A single phenylalanine is the only aromatic side chain at this site on Pleckstrin homology-like domain family A member 2. It lies near one end of a long helix on which leucines and alanines alternate with charged residues. Every structure and outcome here is computed, and none is measured.

The target sequence is: MKSPDEVLREGELEKRSDSLFQLWKKKRGVLTSDRLSLFPASPRARPKELRFHSILKVDCVERTGKYVYFTIVTTDHKEIDFRCAGESCWNAAIALALIDFQNRRALQDFRSRQERTAPAALAAPAEAAEAAVAAAASEPSGPSPQPKPRTP

The starting binder, a 71-residue miniprotein, is: NEEVREAFEEYKEEGGEALFYIFAAALKESDELFVELPREYLRSMNLMEDTIEEAIKRTKEYAEEYLKEAQ

Binder helix 4 runs along the target helix from Ala92 to Arg111, past that phenylalanine, Phe110. Binder helix 2 meets target Arg105, Ala106 and Leu107, while binder Met45 and Asn46 hydrogen-bond to the backbone of Cys60 in a target strand. Each design makes two edits to the running best, initially this starting binder.

The design with Glu17Tyr and Leu47Val is predicted to lower affinity. No reliable pose emerges. Binder Glu17, in helix 2, originally forms a salt bridge with target Arg105, which tyrosine cannot reproduce. Binder Leu47, in a loop, only grazes target Arg63 and Ala95, and valine has less reach still. Either change could be responsible.

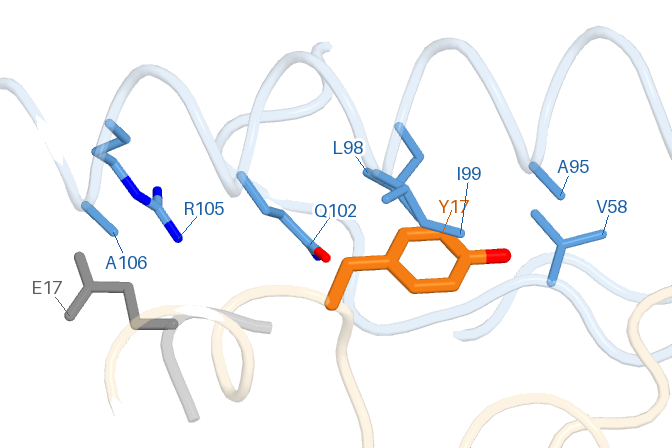
Glu17Tyr near target Gln102, Arg105 and Ala106, overlaid on the earlier pose, with the old side chain gray, the new one orange and target residues blue. Throughout, dashed lines are the polar contacts of just the one model drawn; a bond that most other predictions lack is treated as absent in the text.

For Glu13Leu with Thr51Phe, the prediction is reduced binding. Binder Glu13, in helix 1, has no stable partner, whereas Thr51, in helix 4, rests against target Ala92 and Leu96. A phenyl ring may be too bulky there, although the model cannot place this variant well enough to show it.

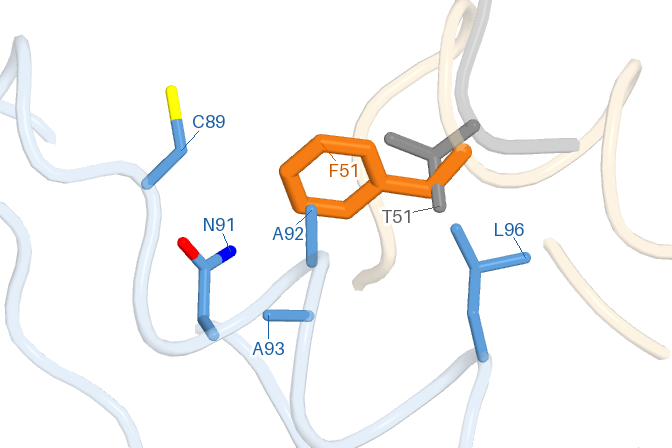
Thr51Phe near target Ala92 and Leu96, overlaid on the earlier pose.

Relative to the running best, Gly16Thr and Arg58Lys do essentially nothing to predicted binding. In binder helix 2, threonine turns a glancing contact into packing on target Ile99 and a hydrogen bond to Gln102. In helix 4, lysine gives up arginine's contact with target Leu96 and its salt bridge to Asp100. Binder Tyr62 gains a hydrogen bond to Asp100, while Glu17 and Phe20 each lose a contact. Gains and losses plausibly cancel, and neither edit is kept.

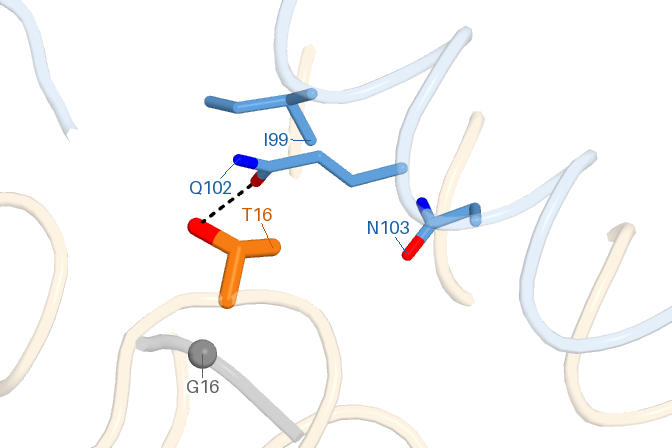
Gly16Thr with target Ile99, Gln102 and Asn103, the old binder overlaid on the new pose.

In the computation, Glu17Lys with Met48Pro leaves binding about unchanged. Binder position 17 faces both Arg105 and Asp109 of the target, so reversing its charge exchanges one salt bridge, and one repulsion, for another. The pose shifts, loop residue 48 moves from target Arg63 to Ala92, and binder Asn46 loses its hydrogen bond to Arg63. The starting binder stays.

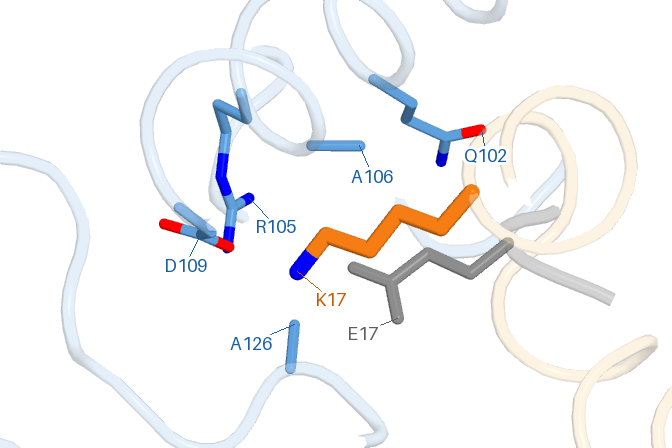
Glu17Lys with target Arg105, Ala106 and Asp109.

The pair Glu54Val and Arg58Tyr is computed to lower affinity. Both original binder residues lie against target Leu96, and Arg58 also pairs with Asp100. The variant has no dependable pose. Since the salt bridge was lost with Arg58Lys at no net cost, its removal alone is an incomplete explanation; the branched valine or the bulky ring may also fit poorly.

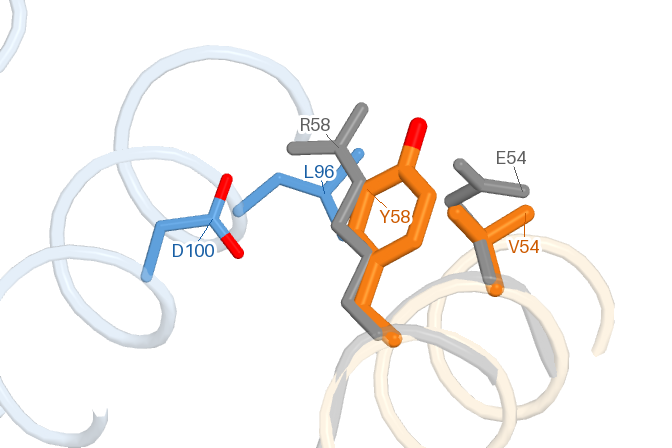
Glu54Val and Arg58Tyr near target Leu96 and Asp100, overlaid on the earlier pose.

With Gly15Lys and Tyr66Leu, the prediction is no real change in binding. Binder Gly15, in a loop, brushes target Gln102, and lysine finds no lasting partner. In helix 4, leucine keeps tyrosine's contact with target Phe110 and adds Leu107 as the pose shifts. An aliphatic side chain appears adequate on this hydrophobic patch in this background, but the edits are not retained.

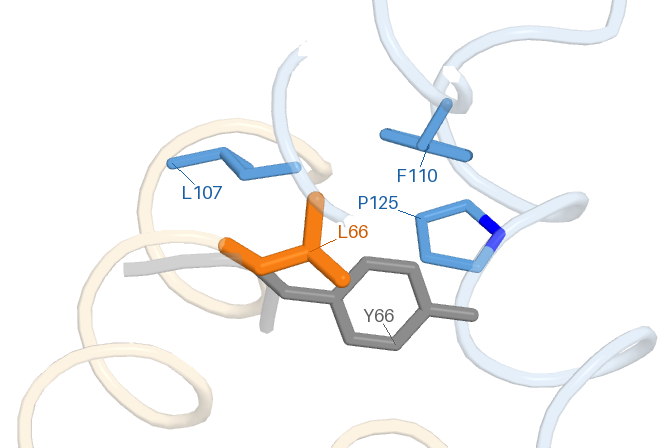
Tyr66Leu with target Leu107 and Phe110, the old binder overlaid on the new pose.

What Leu47Phe and Tyr62Phe do to predicted binding is improve it greatly. Where leucine hardly reached the target, binder Phe47 settles against Val58 and Ala95, plausibly filling a hydrophobic space between strand and helix. Binder Phe62 lies on target Asn103 and Arg104 as tyrosine did, so the hydroxyl seems dispensable. The pose shifts: binder Tyr21 now packs against target Ala106 and hydrogen-bonds to its backbone, Glu17 gains contact with Asp109, and Phe20 leaves Leu107. Neither edit can be credited alone, and both enter the new running best.

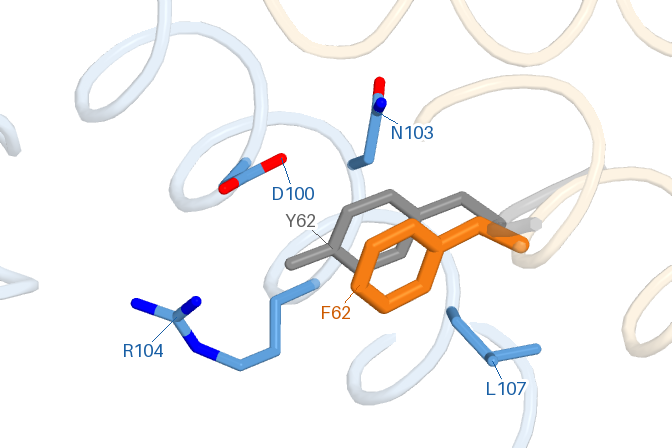
Tyr62Phe with target Asn103 and Arg104, the old binder overlaid on the new pose.

Glu3Ile with Glu13Asp is predicted to strengthen binding. Both lie in binder helix 1. Isoleucine keeps glutamate's contact with target Ala136, and a nonpolar side chain probably suits that methyl group better. Asp13 only skims target Leu56, and binder Glu17 no longer packs against Asp109. These small changes do not fully explain the gain. Both edits are carried forward in the running best.

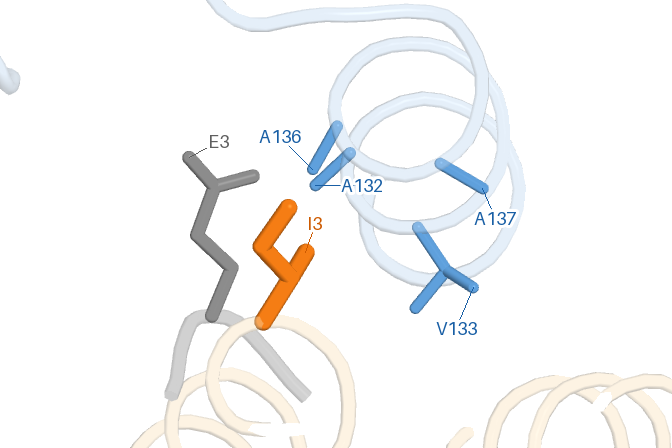
Glu3Ile with target Val133 and Ala136.

The design with Ile3Glu and Ile22Thr is computed to lower affinity sharply. The restored binder Glu3 fails to hold target Ala136, while Thr22, in helix 2, grazes Val133 much as isoleucine did. Binder Ala18 loses target Ala126 and Met48 loses Arg63, although Arg58 gains packing on Asp100. The result fits a nonpolar preference at position 3, but a polar residue at 22 could also unsettle the binder's fold.

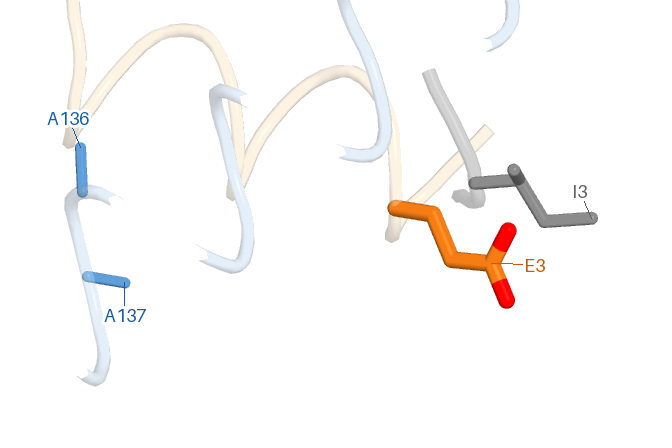
Ile3Glu with target Ala136 and Ala137.

For Glu14Gly and Asp31Glu, the prediction is greatly reduced binding. Binder Glu14, in helix 1, leans on target Pro125, while Asp31, in helix 3, has no consistent target contact. Glycine removes the contacting side chain and tends to loosen helices, a possible reason why the complex is no longer modelled with confidence.

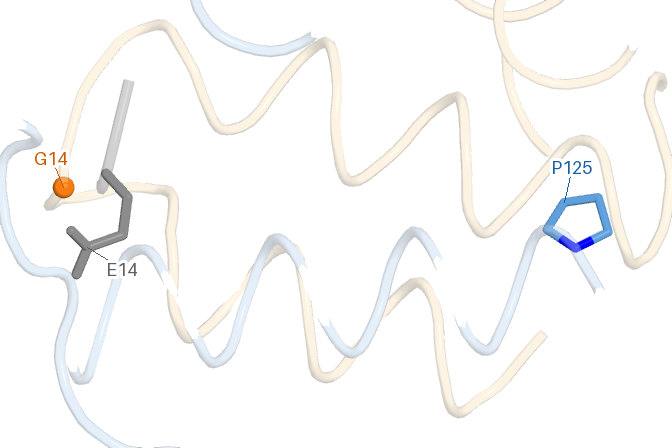
Glu14Gly with target Pro125.

Against the running best, Glu17Pro and Tyr21Phe reduce predicted binding severely. No credible pose remains. Binder Glu17 bridges to target Arg105 and touches Ala106 and Ala126; proline lacks its charge and can distort helix 2. Binder Tyr21 hydrogen-bonds to target Arg113 and the Ala106 backbone, and phenylalanine has no hydroxyl to offer. Either loss could matter.

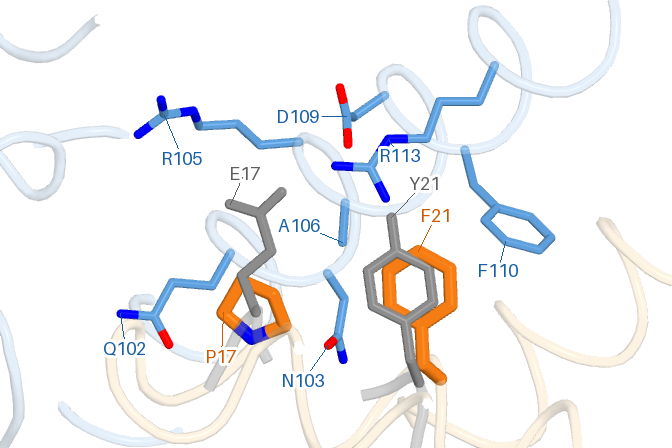
Glu17Pro and Tyr21Phe with target Arg105, Ala106, Asp109 and Arg113.

In the computation, Ala7Gln with Glu14Phe weakens binding considerably. In binder helix 1, position 7 loses its faint contact with target Val133, and Phe14 leaves Pro125 and merely brushes Leu56. Binder Glu69 gains packing on target Arg111. Both replacements of Glu14 thus accompany large losses, suggesting that its fit against Pro125 matters, though neither is tested alone.

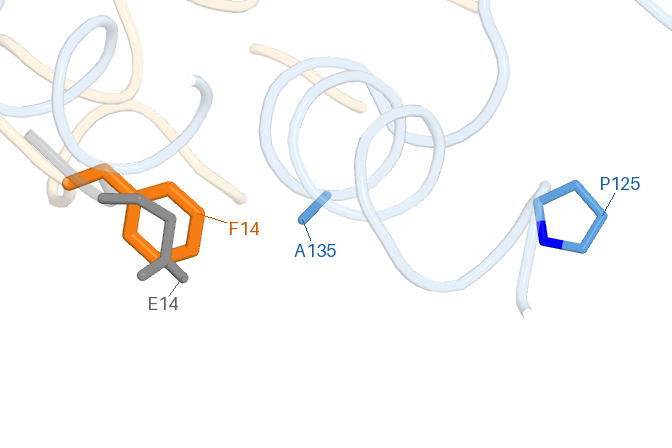
Glu14Phe with target Pro125 and Ala135.

The pair Glu54Ser and Glu69Lys is predicted to lower affinity substantially. The binder's placement becomes uncertain. Serine offers little of the carbon chain that binder Glu54 lays against target Leu96. At the end of helix 4, lysine puts a positive charge where Glu69 paired with target Arg111, probably turning attraction into repulsion.

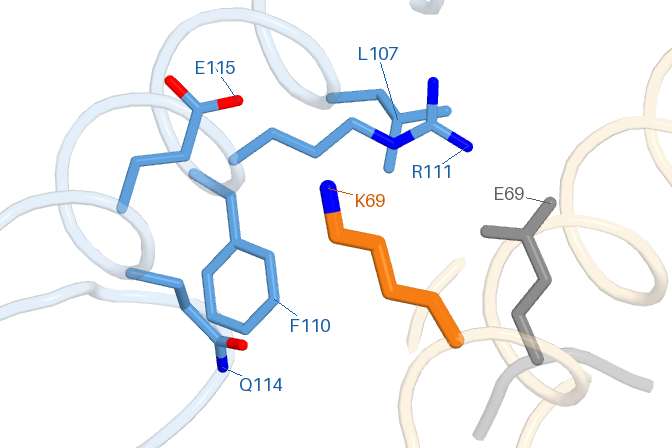
Glu69Lys with target Phe110, Arg111 and Gln114.

With Leu42Asn and Tyr66Ile, the prediction is much weaker binding. Binder Leu42, in helix 3, lies at the edge of target Ile99, and a polar replacement may disturb packing within the binder. In the running best, Tyr66 covers target Leu107 and Phe110 and hydrogen-bonds to Glu130, a bond isoleucine cannot make. Without a trustworthy pose, these explanations remain tentative.

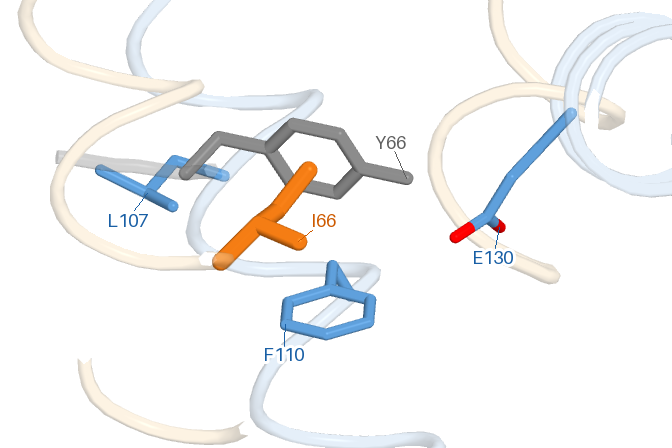
Tyr66Ile near target Leu107, Phe110 and Glu130, overlaid on the earlier pose.

What Tyr11Glu and Glu17Lys do to predicted binding is reduce it drastically. The model settles on no convincing arrangement. Glutamate replaces a ring in binder helix 1 that covers target Ala128 and Ala129, bringing charge to a nonpolar surface. Glu17Lys was tolerated earlier, which casts suspicion on Tyr11Glu, but the pose has since changed and the salt bridge to target Arg105 may now count for more.

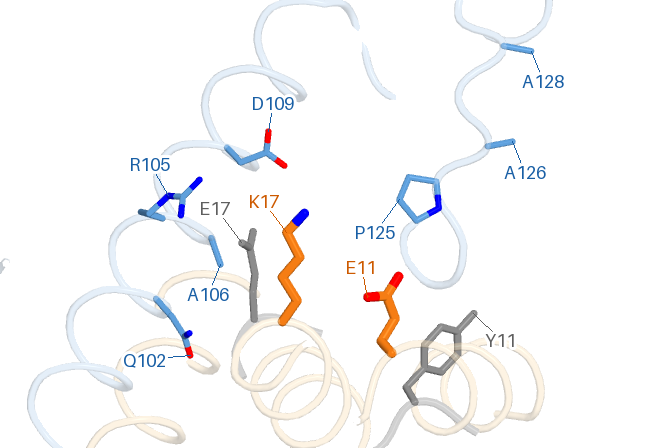
Tyr11Glu and Glu17Lys with target Arg105, Asp109 and Ala128.

Thr59Ile with Tyr66Ile is predicted to weaken binding greatly. Binder Ile59 touches target Ile99 but forfeits threonine's hydrogen bond to Asn103. Binder Ile66 still covers target Leu107 and Phe110 but loses the bond to Glu130. Elsewhere, binder Phe20 moves from target Ala106 to Ile99 and Gln102, Arg58 gains packing on Asp100, and Tyr11 and Ala18 lose Ala129 and Ala126. Both Tyr66Ile designs fare badly although leucine was tolerated earlier, so the Glu130 bond may matter in the newer pose, or isoleucine's branching may suit the helix less well.

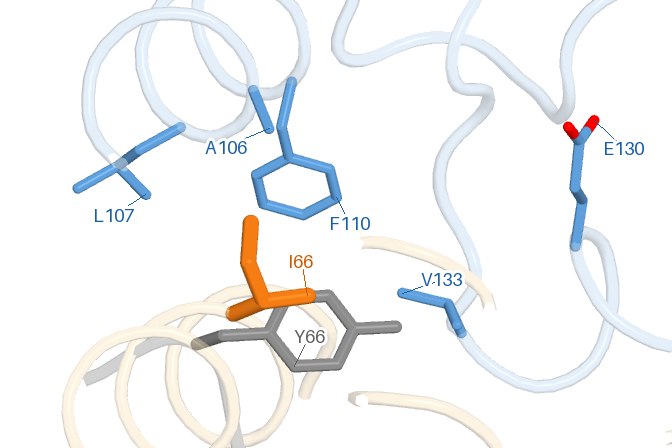
Tyr66Ile with target Leu107, Phe110 and Glu130.

The design with Ala18Gly and Ile22Val is computed to lower affinity steeply. Both edits trim binder helix 2. Glycine loses alanine's contacts with target Pro125 and Ala126, and valine loses a marginal one with Val133. The pose shifts, separating binder Tyr11 from target Ala129 and Tyr21 from Glu130. Even small side chains appear to help seat this surface, although glycine may also destabilize the helix.

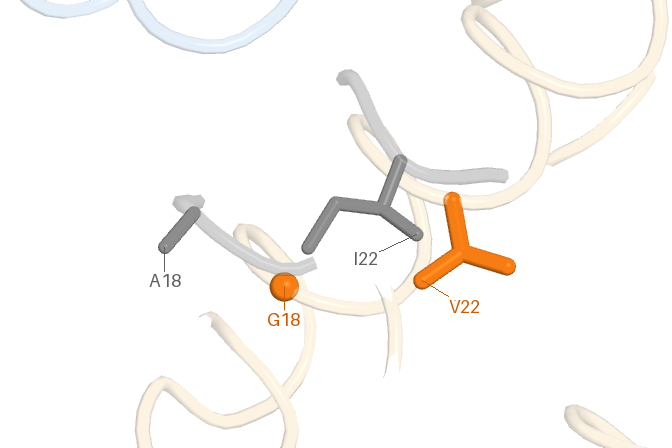
Ala18Gly and Ile22Val, the old binder overlaid on the new pose, with no target residue close enough to draw.

The best design overall carries Glu3Ile, Glu13Asp, Leu47Phe and Tyr62Phe. Its interface is modelled with confidence, and its predicted binding is far better than that of the start.

Its sequence is: NEIVREAFEEYKDEGGEALFYIFAAALKESDELFVELPREYLRSMNFMEDTIEEAIKRTKEFAEEYLKEAQ

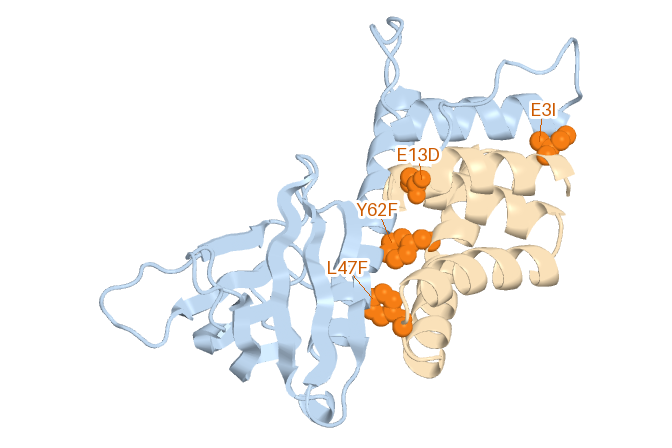
The final complex, with the target pale blue, the binder pale orange and side chains that differ from the start as orange spheres.

The predictions favor a binder that engages the target's long helix together with the strand and the alanine-rich stretch beside it. At the strand, they favor a large hydrophobic residue at binder position 47 against target Val58 and Ala95, next to hydrogen bonds from binder residues 45 and 46 to the Cys60 backbone. Along the helix, the favored binder has a compact Thr51 and a long Glu54 at target Leu96, Thr59 bonded to Asn103, and a phenyl ring at 62 over Asn103 and Arg104. Its glutamates at 17, 65 and 69 meet target Arg105 and Arg111, and its Arg58 meets Asp100. Binder tyrosines 21 and 66 combine packing with hydrogen bonds, the first at target Ala106 and Arg113, the second at Leu107, Phe110 and Glu130. Target residues Pro125 to Ala136 appear to want close, largely nonpolar contact from binder Ile3, Tyr11, Ala18 and the carbon chain of Glu14.

The predictions disfavor designs that put glycine or proline into the contacting helices, charge against the target's alanines, lysine opposite target Arg111, or a bulky ring at binder position 51. They also disfavor giving up the hydroxyls at 21, 59 and 66 in the final pose. Because every edit comes with a partner, each of these preferences is an inference about its position.